Designing a minibinder against Gsl3083

The target is the Gsl3083 protein from Gloeobacterales, possibly a single domain of it: MNQREFQKRLKALSDAQEGKFGYPFVSLRAIGEAFGLNTEQLTRYIEVEREAGRVVMNPIDEKTEENLPATLPALHLNDPDGTVHAYVSLALKP

We start from this 85-residue minibinder: MSKKEIKKIEKQAKKVIKELEELFEELEKYEIEKEMKFMLKSIKFHVKRIKKKLKTGNTEHLEEDLDDLYVILDSVKNLVKKVKQ

Computed backbone of the complex, before any changes:
């Protein structure tokens, strides 16, 4: 799956989930499951989208990360400043 | 960017943050699914970080921060709409 196809599938997933559940954000777990991607594959696609400025990603603090439910695993991403933060969801930019 | 443009964007960002804080308070009135509560915590953390940048005069990424705030605002508005149904 190339990056353009990932973008199209992500848009479709986001629209379907927002319409069905009212979630303003798509969980990274839901993306990985729907697309059949493991953690490493998913991370690469998401890093490209974030670097391009196409998504908003909201970091979690360490306390929140320690208490995450098993159904909402976090991905760790490198921020532009070289720090690593944990993320559980994203929102698409218009 | 000129000092005038920076100040205009800062004012806009503060306005969006204030609206978000009101929406966060309104959401407290409703039962929210557990996974969504954690996602909402990350949103609040992100907004809090941007608010701190504004207070300390850190305008390095001000336009990007405002863009992020508008996406967050739209998303939280949609969530409020859904929980009221």
């Amino acid at each position: 799956m190339n990056q353009r196809e990932f973008q199209k599938r992500l848009k479709a997933l986001s629209d379907a989930q927002e319409g069905k559940f009212g979630y303003p954000f798509v969980s990274l777990r839901a993306i990985g499951e729907a697309f059949g991607l493991n953690t490493e594959q998913l991370t690469r696609y998401i890093e490209v989208e974030r670097e391009a400025g196409r998504v908003v990603m909201n970091p979690i603090d360490e306390k929140t990360e320690e208490n995450l439910p098993a159904t909402l695993p976090a991905l760790h991403l490198n921020d532009p400043d070289g720090t690593v933060h944990a993320y559980v969801s994203l929102a698409l930019k218009p | 960017m000129s000092k005038k443009e920076i100040k205009k964007i800062e004012k806009q960002a503060k306005k969006v943050i204030k609206e978000l804080e009101e929406l966060f308070e309104e959401l407290e009135k409703y039962e929210i699914e557990k996974e969504m509560k954690f996602m909402l915590k990350s949103i609040k953390f992100h907004v809090k970080r941007i608010k701190k940048k504004l207070k300390t005069g850190n305008t390095e990424h001000l336009e990007e921060d405002l863009d992020d705030l508008y996406v967050i605002l739209d998303s939280v508005k949609n969530l409020v709409k859904k929980v009221k149904q």

Every structure and binding effect we discuss is computed, and none has been measured.

1. We begin with F38L+H46Y+V71W+S75M. On the binder's second helix, Phe38 rests on the target's Thr64 and Asn67 to Pro69, and His46 hydrogen-bonds to its Asn58. On the third, Val71 meets target Val56 and Lys93, and Ser75 meets Pro24 and Phe25. The candidate ranks far worse than the starting design, our reference. It has no reliable placement on the target, perhaps because three side chains grow at once.

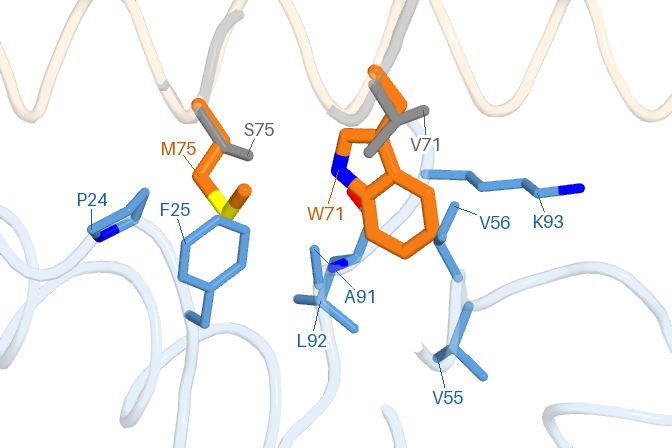
V71W and S75M are overlaid on the reference pose near Pro24, Phe25, Val56 and Lys93, with old side chains gray, new ones orange and target residues blue. Here and below, any dashes link polar atoms that lie close in one sampled model; the text counts only contacts that most of the models share.

2. Next comes S42A+I43L, in the second helix, where Ser42 touches the target's Asn58 and Ile43 its Phe25. Predicted binding is essentially unchanged, so the reference stays. Both contacts survive and Leu43 also reaches Asn58, as suits such conservative swaps.

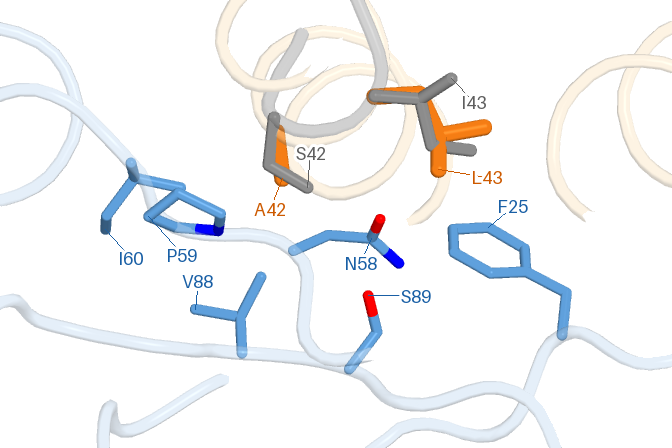
S42A and I43L are shown with target Phe25, Asn58 and Pro59.

3. In F38L+S75Y+L79F, the binder's Phe38 leaves the target patch around Pro69, Ser75 sits against target Pro24 and Phe25, and Leu79 only grazes Gly22. This is a poorer predicted binder, and we drop it. Tyr75 keeps the serine's partners and Phe79 finds target Tyr23, but Leu38 shifts to Leu68, Leu72 and Val88, abandoning Thr64, Asn67 and Pro69. The binder's Glu35 also loses its hold on Thr71 and Leu72. A leucine may be too small to span this patch.

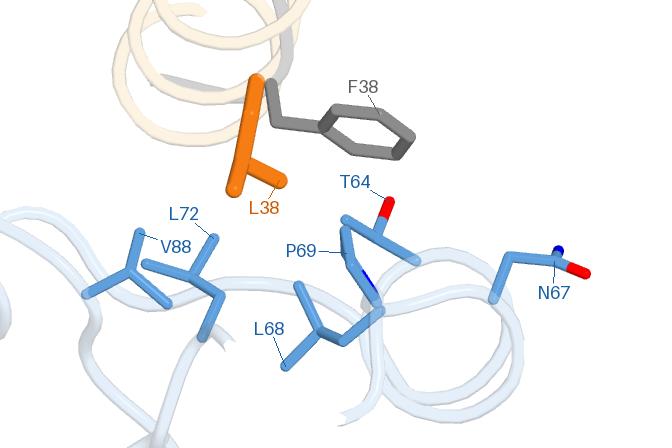
F38L is shown among target Thr64, Asn67, Leu68, Pro69, Leu72 and Val88.

4. Now consider E35R+F45Y. The binder's Glu35 pairs with target Arg29, hydrogen-bonds to Thr71 and touches Leu72, while its Phe45 covers the target loop from Pro59 to Asp61. The ranking hardly moves, and we keep the reference. The binder docks differently, with neither new residue in steady contact. Reversing a charge beside Arg29 could prompt that shift, though the contacts do not explain the level result.

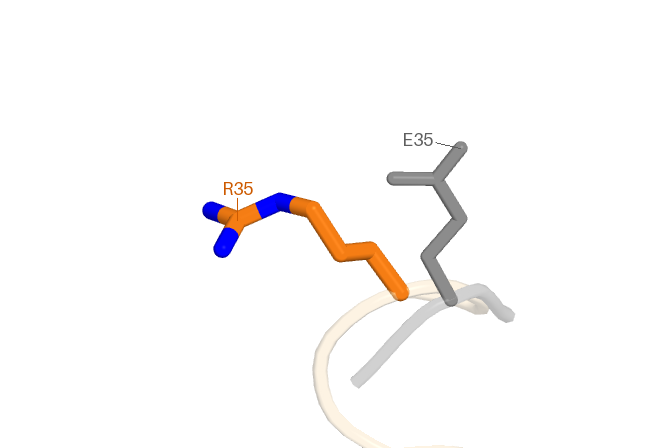
E35R is shown with the old binder overlaid on the new pose and no target residue near enough to draw.

5. I72M+S75W alters the third helix, where Ile72 brushes the target's Val56 and Asn58, and Ser75 lies against its Pro24 and Phe25. The pair is expected to reduce affinity sharply and is discarded. No dependable pose emerges; a rigid indole may simply not fit where a serine sat.

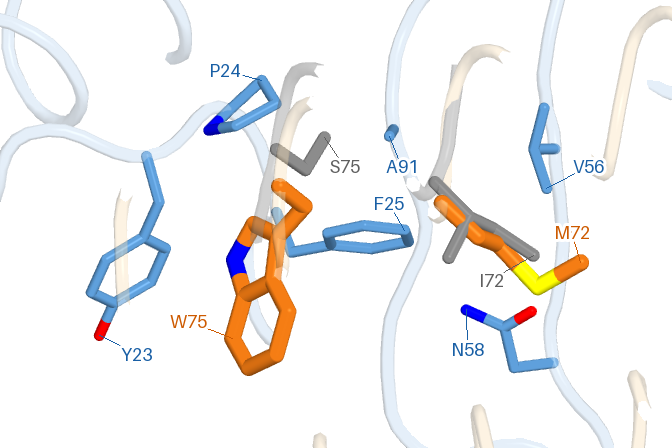
S75W and I72M are shown near target Pro24, Phe25, Val56 and Asn58.

6. With M39F+S42Y+K82R, we replace binder residues that touch the target's Ser89, Asn58 and Gly22, respectively. The candidate is predicted to bind much more weakly, so the reference stands. Its placement is uncertain. Position 42 has so far held only small residues, and a tyrosine there could push the helix off the target.

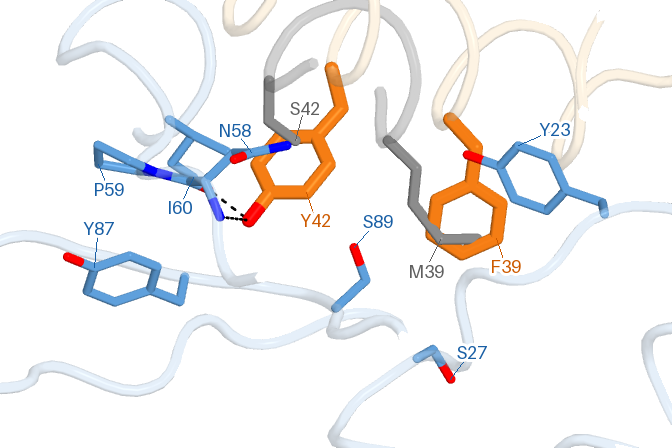
S42Y and M39F are shown near target Tyr23, Asn58, Pro59 and Ser89.

7. F38W+S42R+V71Q+K82Y spans both contacting helices. The old side chains meet the target at its Pro69 patch, at Asn58, at Val56 and Lys93, and at Gly22, in that order. These mutations are expected to hurt badly, and none is kept. Without a trustworthy pose we cannot assign blame, but binder position 42 again grows, and position 71 offers a polar group to a hydrophobic partner.

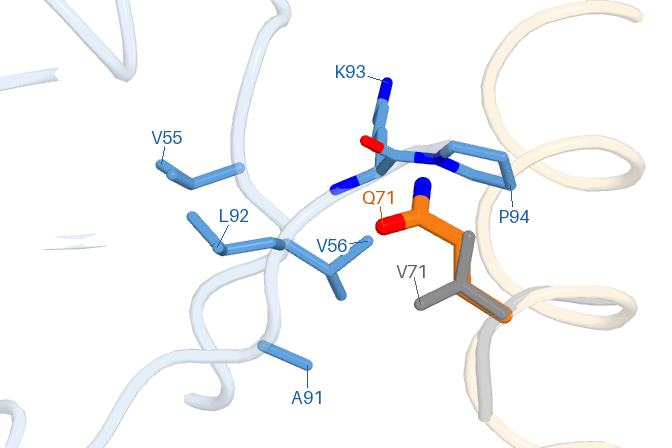
V71Q is overlaid on the reference pose near target Val56, Ala91 and Lys93.

8. We turn to H46R+V71F+S75D. The binder's His46 bonds to target Asn58 and leans on Pro59, its Val71 touches Val56 and Lys93, and its Ser75 touches Pro24 and Phe25. This candidate ranks far worse and is set aside. It finds no convincing pose. Removing the histidine, crowding position 71 or pressing a carboxylate against nonpolar rings could each be responsible.

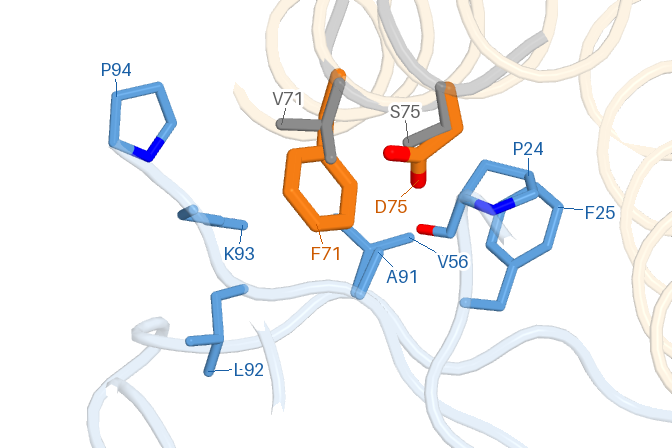
V71F and S75D are overlaid on the reference pose near target Pro24, Phe25, Val56 and Lys93.

9. S42A+H46E+S75Y changes both binder residues that meet the target's Asn58, along with the serine beside its Pro24 and Phe25. It is expected to reduce affinity, so we leave it. The pose is again unreliable. Ala42 and Tyr75 have each appeared in a well-placed candidate, so suspicion falls on exchanging the histidine ring for a negative charge.

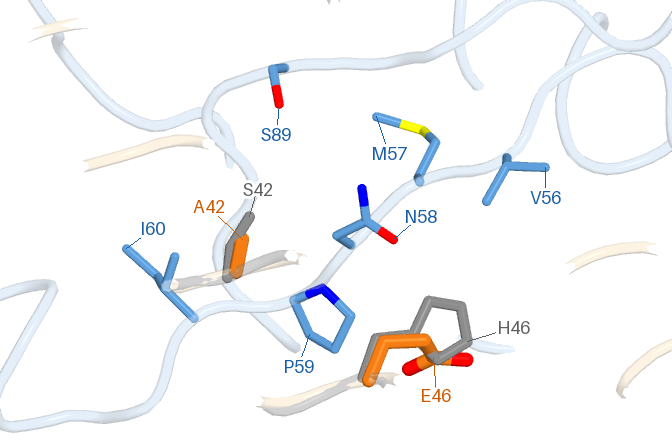
H46E and S42A are overlaid on the reference pose near target Met57, Asn58 and Pro59.

10. In F45Y+N78S, the binder's Phe45 covers target Pro59, Ile60 and Asp61, and its Asn78 hydrogen-bonds to Glu18. The pair is expected to help and becomes the reference. Tyr45 retains those loop contacts, Ser78 merely skims Gly22, and the binder's Arg49 gains contact with target His85. Tyrosine may suit a loop that mixes nonpolar and acidic residues, although we cannot separate the two mutations.

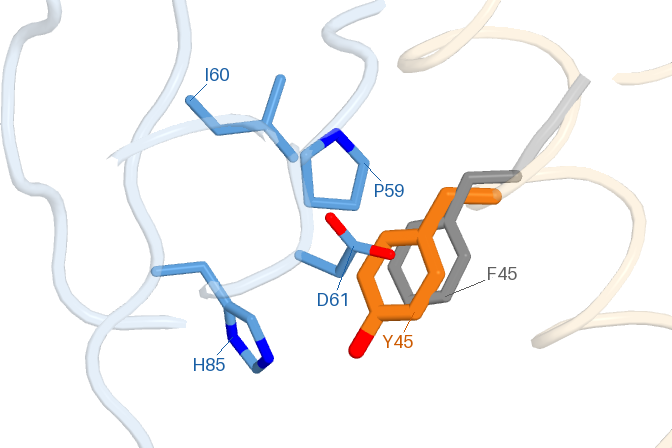
F45Y is shown with target Pro59, Ile60, Asp61 and His85.

11. From there we make M39F+S42A+S78R. The binder's Met39 touches target Ser89, its Ser42 now hydrogen-bonds to the backbone of Asn58 and Pro59, and its Ser78 skims Gly22. The result is predicted to bind more tightly, and we adopt it. Phe39 spreads across target Tyr23, Phe25, Ser27, Leu72, Val88 and Ser89, and Arg78 forms a salt bridge with Glu18. Ala42 still touches Asn58. Fuller packing and charge pairing plausibly outweigh the hydrogen bonds lost by Ser42 and by the binder's Glu35. In hindsight, Phe39 alone is unlikely to explain candidate 6.

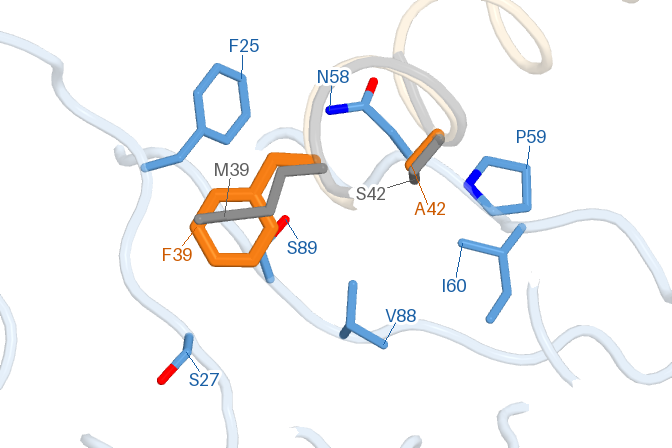
M39F and S42A are shown with target Phe25, Ser27, Asn58, Val88 and Ser89.

12. F39M+Y45K removes two binder rings, one from the target's largely hydrophobic patch around Phe25 and Val88, the other from its Pro59 loop. We get a much poorer predicted binder and retain the reference. No clear pose remains. Since earlier designs dock with Met39, the likelier disruption is Lys45, which offers the loop no flat face.

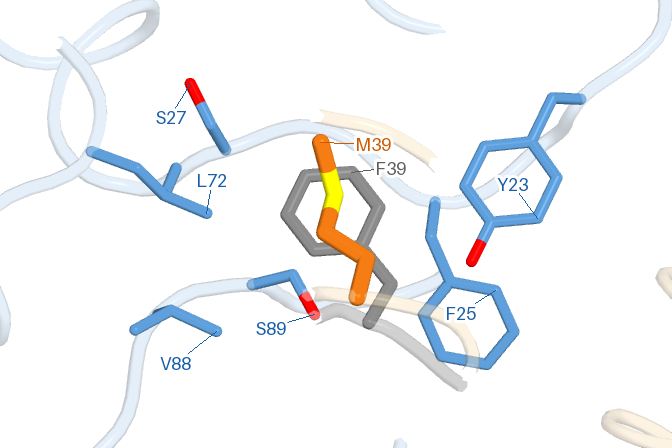
F39M is shown among target Tyr23, Phe25, Leu72, Val88 and Ser89.

13. Take K34N+F39L+A42R+D68Y. The binder's Lys34 grazes target Pro69, Phe39 fills the Phe25 patch, Ala42 touches Asn58, and Asp68 contacts Val56 while pairing with Lys93. Predicted affinity is greatly reduced, and nothing carries forward. The binder cannot be placed with confidence. A bulky residue at 42 is again suspect, as are the missing ring and salt bridge.

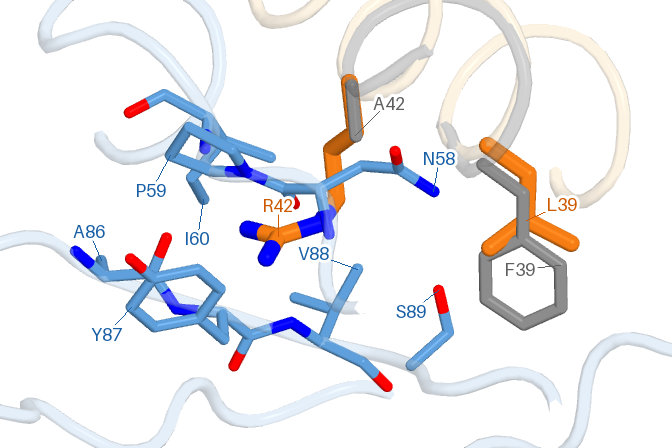
F39L and A42R are overlaid on the reference pose near target Asn58, Val88 and Ser89.

14. H46Y+R49M changes neighboring turns of the second helix. His46 hydrogen-bonds to the target's Asn58 and the backbone of its Met57; Arg49 lies on target Pro59 and His85 and pairs with Asp79. The candidate ranks far worse, leaving the reference in place. Tyr46 still rests on Asn58 and Pro59 but makes neither hydrogen bond, and Met49 keeps only faint contacts. Packing alone apparently cannot replace these polar interactions.

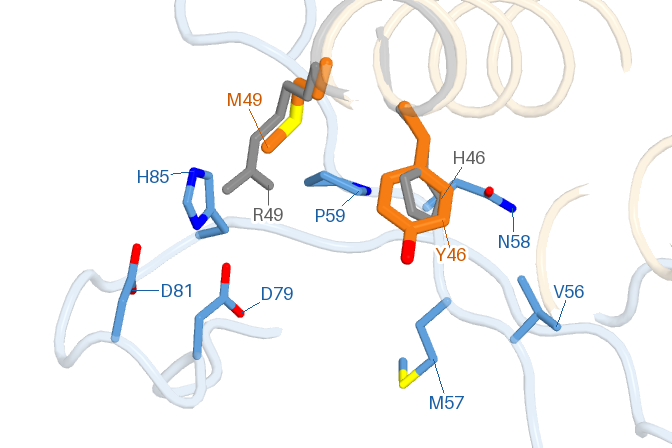
H46Y and R49M are shown with target Met57, Asn58, Pro59, Asp79 and His85.

15. In E33Y+K41T+S75N+R78I, the binder's loop residue Glu33 brushes target Tyr23, Lys41 touches Thr64, Ser75 meets Pro24 and Phe25, and Arg78 pairs with Glu18. The ranking is about level, so the reference holds. Thr41 and Asn75 preserve their contacts, while Tyr33 makes no lasting one. Ile78 trades the salt bridge for packing against Pro24, which may compensate, and the binder's Phe38 slips off Thr64 and Asn67.

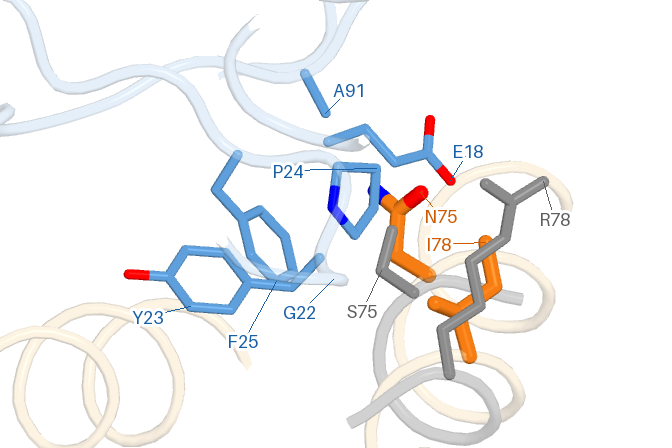
R78I and S75N are shown with target Glu18, Pro24 and Phe25.

16. Next is K34T+E35Q+F38Y+H61N. The binder's Lys34 and His61 barely reach target Pro69 and Pro80, respectively; its Glu35 touches Leu72, and its Phe38 covers Thr64, Asn67 to Pro69 and Leu72. This set is expected to enhance affinity and gives us a new reference. Tyr38 keeps that packing and adds a hydrogen bond to the Asn67 backbone, Gln35 bonds to Tyr23, and the binder's Lys82 bonds to the Phe21 backbone. Thr34 and Asn61 have no steady partners. The added bonds probably contribute, even as Arg49 loses its salt bridge to target Asp79.

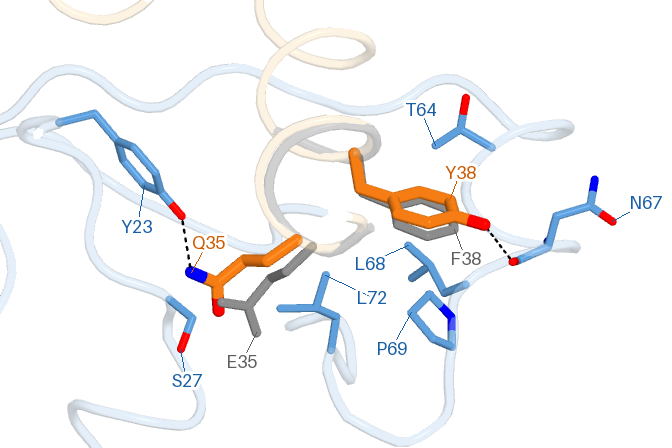
F38Y and E35Q are shown with target Tyr23, Thr64, Asn67, Pro69 and Leu72.

17. With Y45L+E64K+D68S, we replace the binder's ring over the target's Pro59 loop, a glutamate that grazes target Lys93, and the aspartate that pairs with it and touches Val56. The combination is expected to hurt, and we pass on it. Leu45 holds Ile60 and Asp61 but misses Pro59, Lys64 makes no stable contact, and Ser68 only brushes Val56. Thinner loop coverage and the loss of negative charge near Lys93 are both plausible causes.

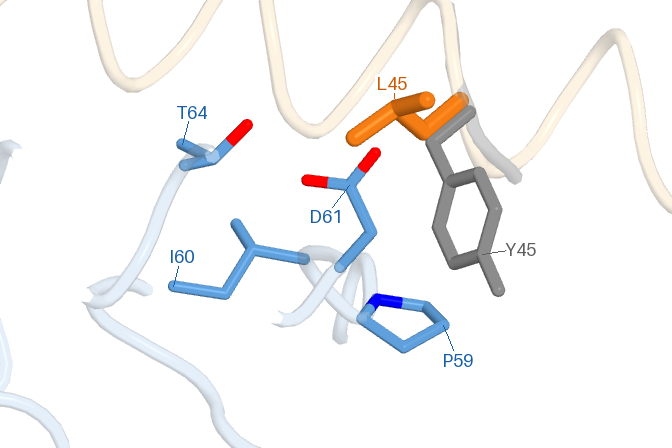
Y45L is shown with target Pro59, Ile60 and Asp61.

18. M36Q+R78K replaces the binder's Met36, which touches target Tyr23, and its Arg78, which pairs with Glu18 and leans on Pro24. This is a better predicted binder, and we carry it forward. Gln36 still touches Tyr23, Lys78 keeps the salt bridge, and the binder's Phe39 gains target Val26. Yet binder residues 33 and 35 lose hydrogen bonds to Tyr23, and Lys82 leaves Gly22, so the contacts do not readily explain the gain.

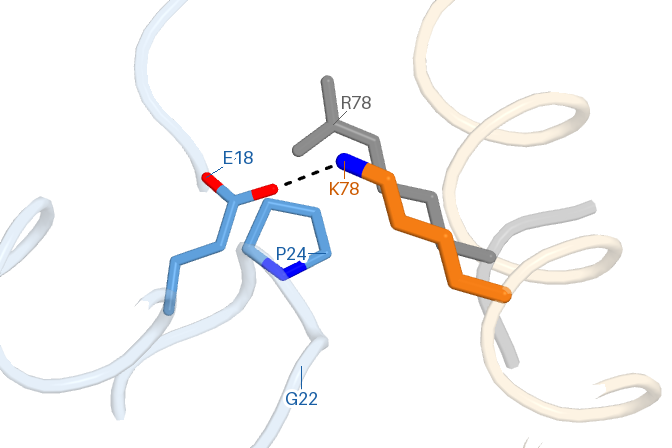
R78K is shown with target Glu18, Gly22 and Pro24.

Candidate 18 is the best overall and ranks far better than the start, with a confidently predicted interface. It carries K34T+E35Q+M36Q+F38Y+M39F+S42A+F45Y+H61N+N78K.

Its sequence is: MSKKEIKKIEKQAKKVIKELEELFEELEKYEIETQQKYFLKAIKYHVKRIKKKLKTGNTENLEEDLDDLYVILDSVKKLVKKVKQ

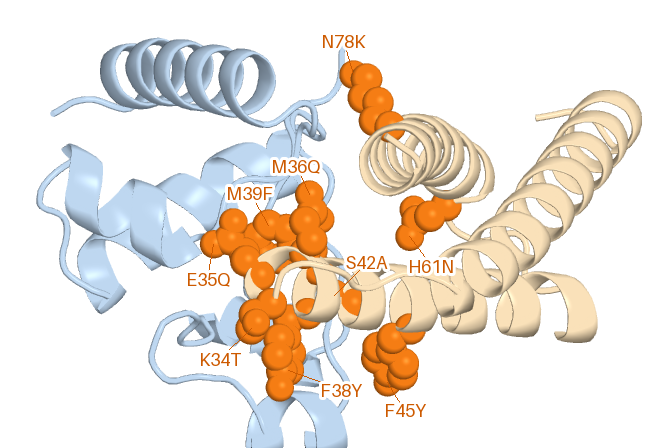
The final complex is shown with the target pale blue, the binder pale orange and side chains that differ from the start as orange spheres.

So what does this target want? Mutations always come in groups here, so each preference is an inference. The predictions favor aromatic rings along the binder's second helix: Tyr38 over the target's Pro69 patch, bonding to the Asn67 backbone; Phe39 against Phe25, Leu72 and Val88; and Tyr45 over Pro59 to Asp61. They also favor a small residue at binder position 42, His46 for its hydrogen bonds to target Met57 and Asn58, and Arg49 beside target His85.

On the third helix, the predictions favor compact side chains at 71 and 75, facing the target's Val56 and its Pro24 and Phe25. Asp68 complements target Lys93, and a positive residue at 78 complements Glu18, though that pairing appears dispensable. They argue against bulk at binder positions 42, 71 and 75, a negative charge at 75, replacing His46 or Asp68, and giving up the rings at 38, 39 and 45.